# Reviewing a minibinder for a Mycolicibacterium DUF4352 protein

The target is a DUF4352 domain-containing protein from Mycolicibacterium, and the sequence used may cover only one domain. The site under review consists mostly of β-strands, with a few loop residues alongside.

Target sequence: MSTVRGLVCTVIIGAATTVAVPHAQADVHFVGCAFTVAMPFIYDVNGQQYVGSRVDATNCTTNLGSTPIQFEMEMSVSNQEPDGRWAAHTNHYLETRDVHDGDSFSVTFPNNDQLIPLKPGGYLASATAVSGVPGYLEPQHIAASQFSWGVPSATG

Starting binder sequence: MVSEETLKLIKAMPPKMRKEQVRSQASAYLLARMDELPRDMDELKRQFDEAVEKIAKEVEEVQ

Co-folded model of the target and the binder:
């Protein structure tokens, strides 16, 4: 967490460093953010303890001005069962946002009513995030994957 | 462990972005193999660090 200082976890090479691209240089469109996944944490709902996580998207960068950008994420919290297997609880997040240079946002998960009851042992939280520019046929970026792990503790 | 096309893209990135993307690829590698992950969290960290080191070498060596 503290070692992540990059602007963008997903980089479209043609968009970020373009001098020449197969299509017009002035028409290279990009969006990207630095994504991090919080260490799994404990929270309470009506006296019961659950485990969650959060994706933070920071320092979003785009050359599109104020235009809708679609963000899609597959997000999971996984616990290690006594037999050593990982049991995953996966969410899908899809949202269109107006994004400007320097914007940040966060997504907490689980983002549905299928909460993850706290069990003894270790947890892994993970996400893979993709951003797309509506109306463009071939997005030019690498999907960003991130995870964190540990024994969860209360956030506050 | 990472496709040649992906390695070339990563190598072309500025150093800070390259470091972030190498860690992202190590994460994807381990997540694709969740049923093989160790129960011990210290061993998981060791395997993650090992994957990061290996992918960083692949990036440096790609043409």
């Amino acid at each position: 967490m503290s070692t992540v200082r990059g602007l963008v976890c997903t980089v479209i090479i043609g968009a970020a460093t373009t001098v020449a691209v197969p299509h017009a240089q002035a028409d290279v469109h990009f969006v990207g953010c630095a994504f991090t996944v919080a260490m799994p944490f404990i929270y309470d709902v009506n006296g019961q303890q659950y485990v969650g996580s959060r994706v933070d998207a920071t320092n979003c960068t785009t050359n599109l001005g104020s235009t809708p950008i679609q963000f899609e994420m597959e997000m999971s919290v996984s616990n290690q069962e006594p037999d050593g297997r990982w049991a995953a609880h996966t969410n899908h997040y899809l949202e269109t946002r107006d994004v400007h240079d320097g914007d940040s946002f966060s997504v907490t998960f689980p983002n549905n009513d299928q909460l993850i009851p706290l069990k003894p042992g270790g947890y892994l939280a993970s996400a893979t995030a993709v951003s797309g520019v509506p109306g463009y046929l071939e997005p030019q970026h690498i999907a960003a994957s991130q995870f964190s792990w540990g024994v969860p503790s209360a956030t506050g | 462990m990472v496709s040649e096309e992906t390695l070339k893209l990563i190598k072309a990135m500025p150093p800070k972005m390259r470091k972030e993307q190498v860690r992202s690829q190590a994460s994807a590698y381990l997540l694709a193999r969740m049923d093989e992950l160790p129960r011990d969290m210290d061993e998981l960290k060791r395997q993650f660090d090992e994957a990061v080191e290996k992918i960083a070498k692949e990036v440096e060596e790609v043409q």

All structures and binding effects here are computed, not measured. The binder has 63 residues and three helices, and it starts without a reliably modelled position on the target. Each step mutates the reference, meaning the best design so far. Residues belong to the binder unless assigned to the target.

## Step 1: serine in place of Leu9, tyrosine in place of Leu30, glutamine in place of Lys45

With these mutations in place, one in each helix, the binder is predicted to roughly match the reference. Neither design docks reliably, so the tie says little about these positions. The starting design remains the reference.

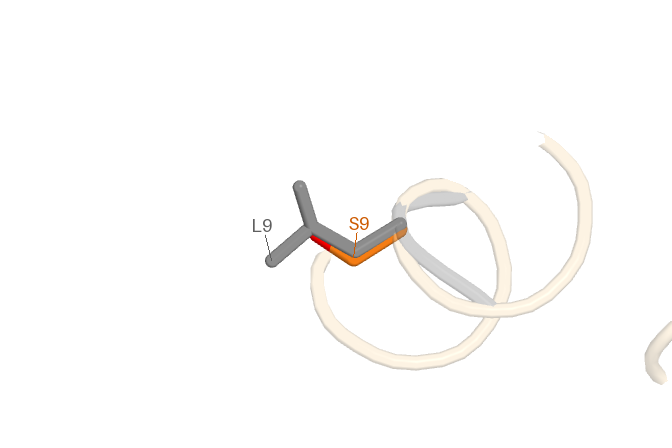
Serine in place of Leu9, with the old side chain gray and the new one orange; target residues, blue in these close-ups, are too distant to appear. In every panel, a dashed line is a polar contact in that particular model; the text follows the consensus of the predictions, so the two can differ.

## Step 2: glutamine in place of Ser24, leucine in place of Ser27, tyrosine in place of Pro38

The way I read the prediction, this set is a loss for binding. It enlarges two small side chains in helix 2 and removes a proline from the following loop. Docking stays uncertain, leaving no contacts to explain the result, and the set is dropped.

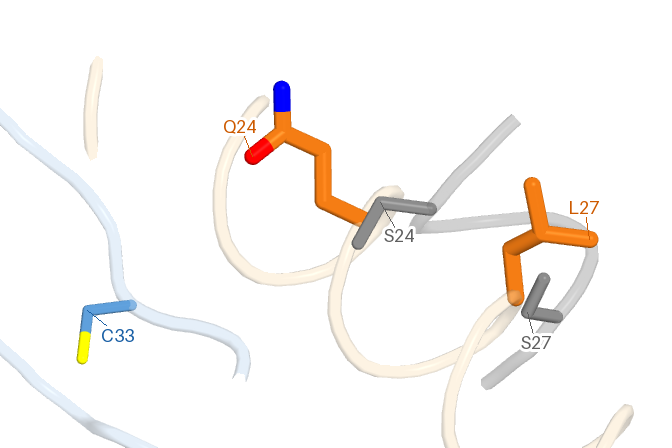
Glutamine in place of Ser24 and leucine in place of Ser27, with the target's Cys33.

## Step 3: glycine in place of Glu20, leucine in place of Ala28, glutamine in place of Leu37

The modelled interaction between the target and this variant suffers. Glycine could loosen helix 2, leucine adds bulk farther along it, and glutamine makes the loop more polar. With no dependable pose, these effects cannot be separated, and none of the mutations is kept.

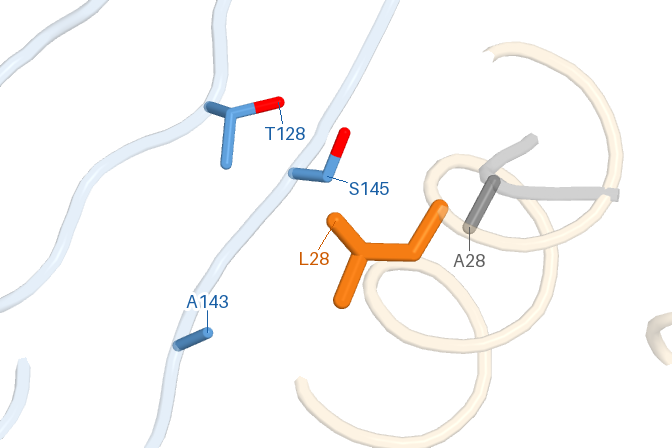
Leucine in place of Ala28, with the target's Thr128, Ala143 and Ser145.

## Step 4: valine in place of Ser24

With valine here, the binder is predicted to underperform the reference. Helix 2 loses a hydroxyl and gains a branched side chain that suits helices poorly. Either might matter, but the binding position is still unresolved. Ser24 stays.

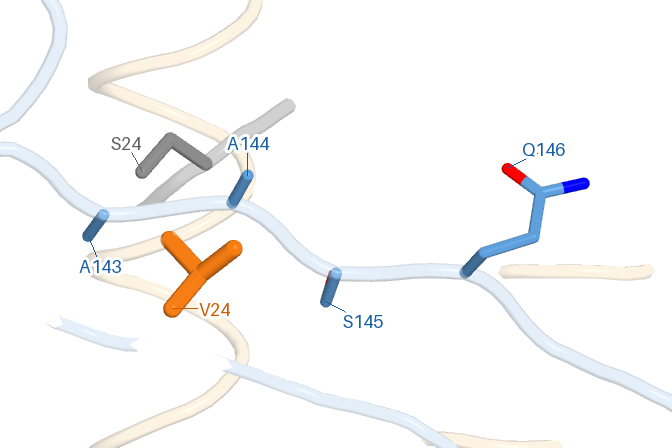
Valine in place of Ser24, with the target's Ala143, Ala144, Ser145 and Gln146.

## Step 5: isoleucine in place of Gln21, threonine in place of Leu37, valine in place of Pro38

I read this combination as a predicted loss for binding. It puts β-branched side chains into helix 2 and the loop without settling the binder on the target. The cause is unclear, and the reference stands.

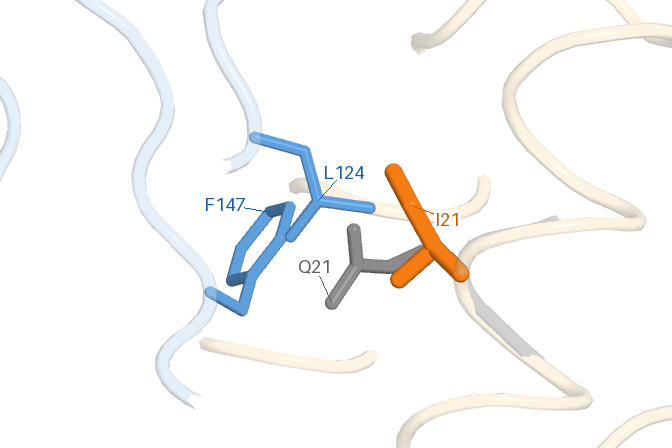
Isoleucine in place of Gln21, with the target's Leu124 and Phe147.

## Step 6: histidine in place of Leu31

The computed interaction suffers with histidine at this helix 2 position. A polar ring may be a poor substitute for a hydrophobic side chain, although there are no trustworthy contacts to confirm that. Leu31 is retained.

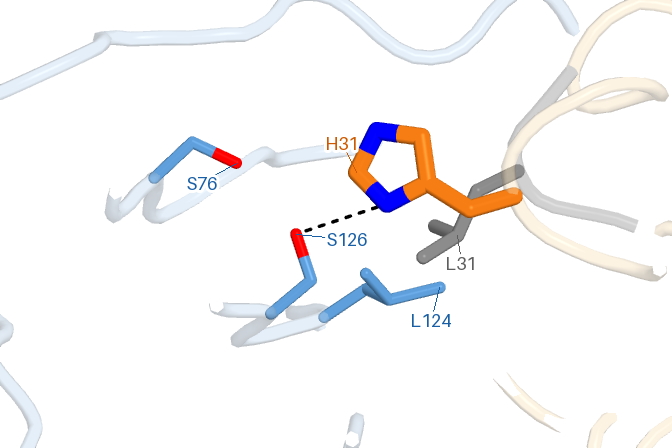
Histidine in place of Leu31, with the target's Ser76, Leu124 and Ser126.

## Step 7: valine in place of Gln21

Carrying valine here, the binder is expected to fall short of the reference. Like the isoleucine in step 5, it removes an amide capable of hydrogen bonding from helix 2. That is a possible cause, but docking remains uncertain. Gln21 stays.

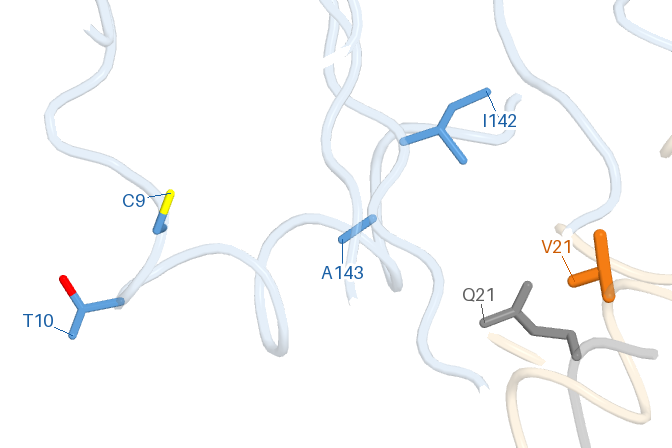
Valine in place of Gln21, with the target's Cys9, Thr10, Ile142 and Ala143.

## Step 8: leucine in place of Lys16, glutamate in place of Ser24, isoleucine in place of Leu31

As I see the modelling, this trio is a loss for binding. It makes helix 2 more negative and reshapes one of its hydrophobic side chains. No reliable interface emerges to explain the decline, and the trio is discarded.

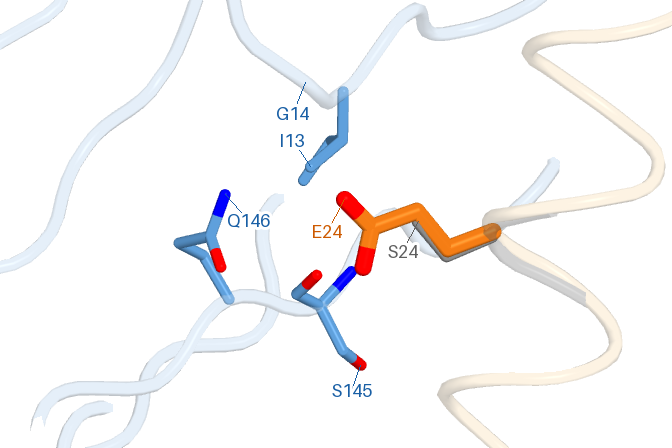
Glutamate in place of Ser24, with the target's Ile13, Gly14, Ser145 and Gln146.

## Step 9: isoleucine in place of Glu20, alanine in place of Ser24, lysine in place of Arg39

The predicted interaction with this variant is weaker. Helix 2 becomes less polar while the loop keeps its charge, and the pose remains undefined. Every variant lacking Ser24 has fared worse, whether the replacement is larger or smaller, which hints that the hydroxyl matters. Only step 4 isolates that position, however. The starting design is still the reference.

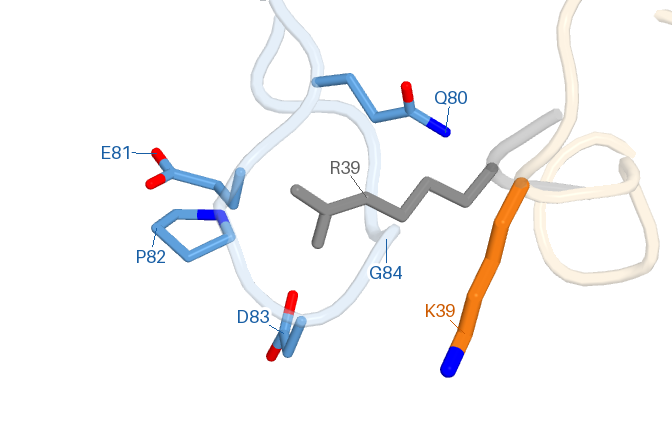
Lysine in place of Arg39, with the target's Gln80, Glu81, Pro82, Asp83 and Gly84.

## Step 10: glutamate in place of Gln25, alanine in place of Ser27, isoleucine in place of Leu44

With these three in place, the binder is predicted to outperform the reference, and it becomes the new one. It now adopts a defined pose. Ala27 in helix 2 rests against the target's Ser145, Gln146 and Phe147, while Ile44 in helix 3 meets the target's Phe147 and Trp149. Glu25 makes no consistent contact.

A methyl group plausibly lets the helix lie close to the strand, and isoleucine offers a hydrophobic partner for the aromatic rings. Since the mutations arrive together, none can take sole credit.

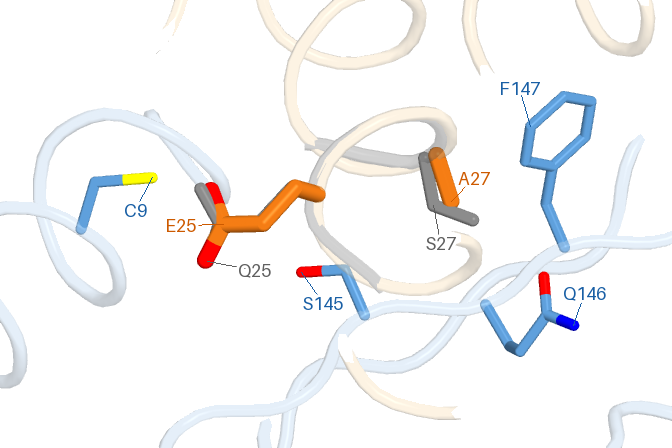
Alanine in place of Ser27 and glutamate in place of Gln25, with the target's Cys9, Ser145, Gln146 and Phe147.

## Step 11: valine in place of Ala28

To my eye, this mutation is a large predicted loss for binding. Ala28 in helix 2 only grazes the target's Ser145, yet with valine the defined pose disappears. I infer that there is little room for a larger side chain, which would also fit the leucine variant in step 3. Ala28 stays.

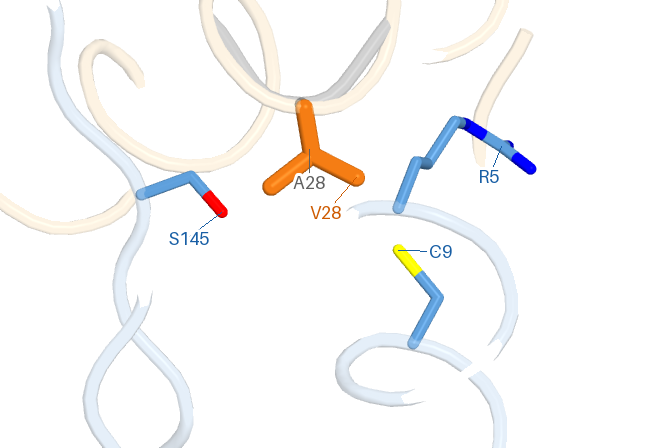
Valine in place of Ala28, laid onto the earlier pose, with the target's Arg5, Cys9 and Ser145.

## Step 12: arginine in place of Lys16

The modelled interaction suffers with this substitution. Lys16 in helix 2 brushes the target's Asn59, whereas arginine finds no steady partner. The binder also shifts, and Glu20 loses its packing against the target's Ala34. That shift may explain the cost of a swap that preserves charge. Lys16 is kept.

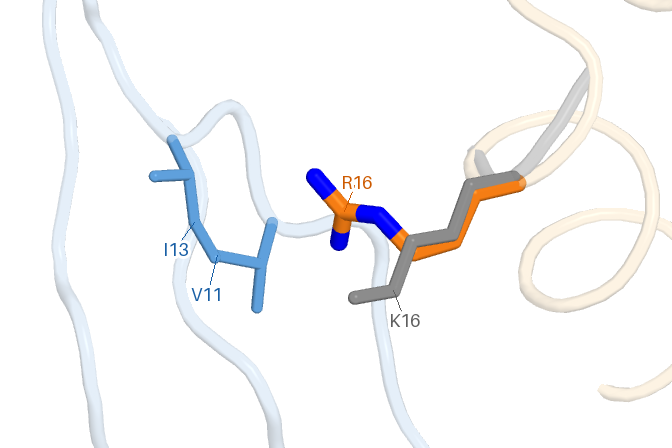
Arginine in place of Lys16, with the target's Val11 and Ile13.

## Step 13: lysine in place of Leu30, glutamate in place of Leu31, glutamine in place of Arg39

With this set, the binder is predicted to fall far below the reference. Before mutation, both helix 2 leucines lie against the target's Phe147, Leu31 also touches the target's Ser126, and Arg39 in the loop meets the target's Gln80 and Gly84. Afterwards, the binder no longer docks reliably. Burying charges against a hydrophobic patch is a likely cost, though Gln39 may contribute. The set is dropped.

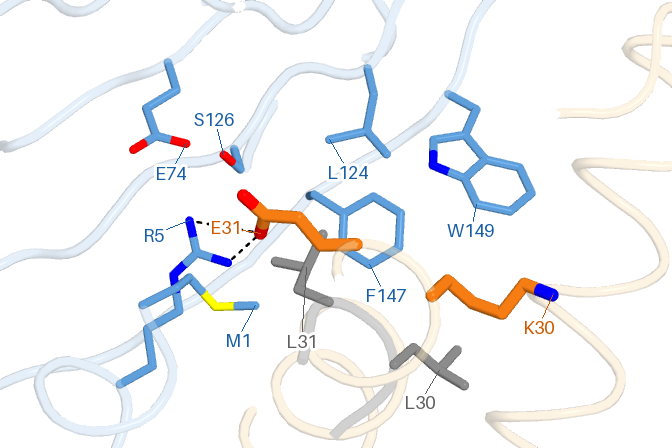
Glutamate in place of Leu31 and lysine in place of Leu30, with target residues including Leu124, Ser126, Phe147 and Trp149.

## Step 14: phenylalanine in place of Leu31, valine in place of Pro38, glutamine in place of Arg39

I take this combination to be a large computed loss for binding. The defined pose is gone, along with the Leu31 and Arg39 contacts and the light touch of Pro38 on the target's Gln80 and Trp86. Phenylalanine may be too bulky, and valine may loosen the loop. Gln39 appears in both this step and the previous one, so it is also suspect. The reference is unchanged.

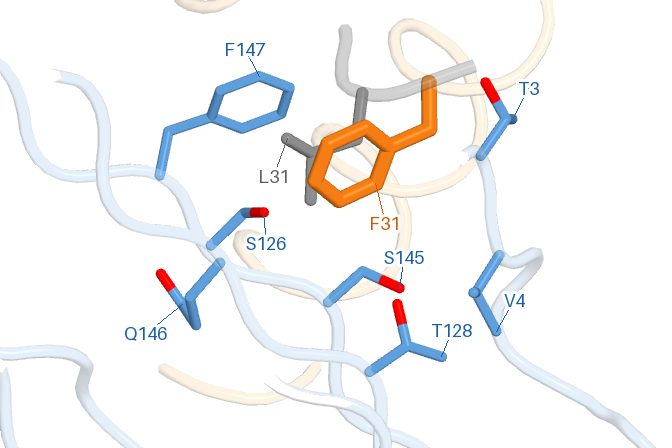
Phenylalanine in place of Leu31, with target residues including Ser126, Thr128, Ser145 and Phe147.

## Step 15: arginine in place of Glu20, phenylalanine in place of Met34, alanine in place of Arg39

The predicted interaction with this variant benefits greatly, and all three mutations are carried forward. Arg20 in helix 2 packs against the target's Ala34, as glutamate does. In the loop, Met34 meets only the target's Trp86, while Phe34 also reaches the target's Ser78 and Ala88. Ala39 keeps the contact with the target's Gly84 and forms a backbone hydrogen bond with the target's Gln80.

The pose shifts too. Pro38 gains a backbone hydrogen bond with the target's Trp86, and Ile44 now touches that residue. Met41 gains packing on the target's Tyr123 but loses a backbone hydrogen bond with the target's Trp149. A broader ring at 34 and a smaller side chain at 39 may seat the loop more closely, although no mutation is tested alone.

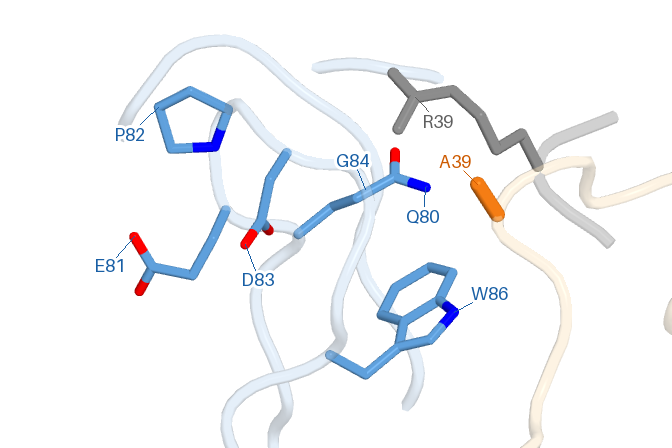
Alanine in place of Arg39, with the target's Gln80, Glu81, Pro82, Asp83, Gly84 and Trp86.

## Step 16: arginine in place of Met17

With arginine here, the binder is predicted to outperform the reference, and the mutation is kept. Met17 in helix 2 only skims the target's Ile142, Arg17 has no lasting target contact, and Met41 loses its packing on the target's Tyr123. The contacts do not explain the gain, though a charged side chain may simply suit an exposed position.

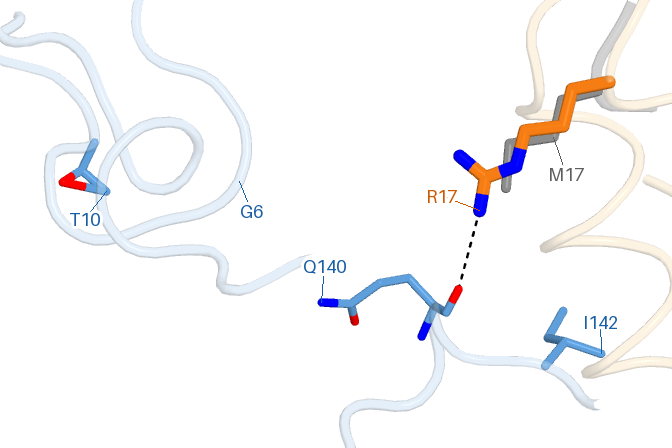
Arginine in place of Met17, with the target's Gly6, Thr10, Gln140 and Ile142.

## The resulting design

The best design combines the mutations of steps 10, 15 and 16. It is predicted to bind far better than the starting design, with a confidently modelled interface.

Final binder sequence: MVSEETLKLIKAMPPKRRKRQVRSEAAAYLLARFDELPADMDEIKRQFDEAVEKIAKEVEEVQ

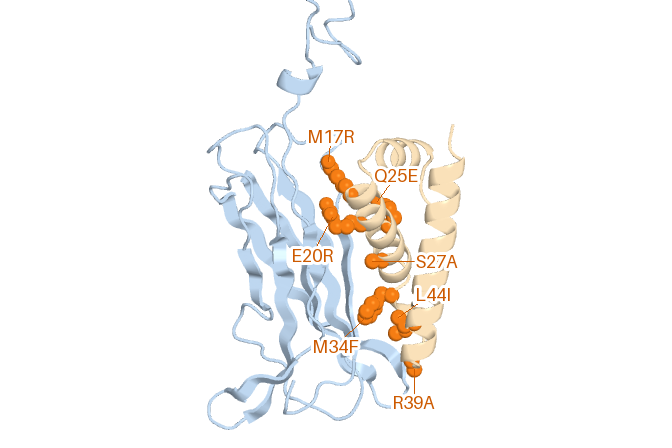
The final complex, with the target pale blue, the binder pale orange and side chains that differ from the start as orange spheres.

## What this target wants from a binder

The predictions favor hydrophobic cover for the target's aromatic residues. Ala27, Leu30, Ile44 and Phe48 surround the target's Phe147, while Met41, Ile44 and Lys45 lie against its Trp149. Phe34, Leu37, Met41 and Ile44 pack on the target's Trp86, and Leu31 covers its Ser126.

Backbone hydrogen bonds appear to position this packing. Gln21 and Ser24 bond to the backbone of the target's Ala143 and Ser145, respectively, which may explain why replacing either fares poorly. In the loop, the predictions favor Pro38 and a small Ala39, with backbone bonds to the target's Trp86 and Gln80.

Alanine is favored at 27 and 28, lysine at 16 and arginine at 17. The predictions argue against bulk at 28 and against losing the polar groups at 21 and 24. They also disfavor replacing Leu31 and, on the evidence of grouped mutations only, placing charge at 30 or glutamine at 39.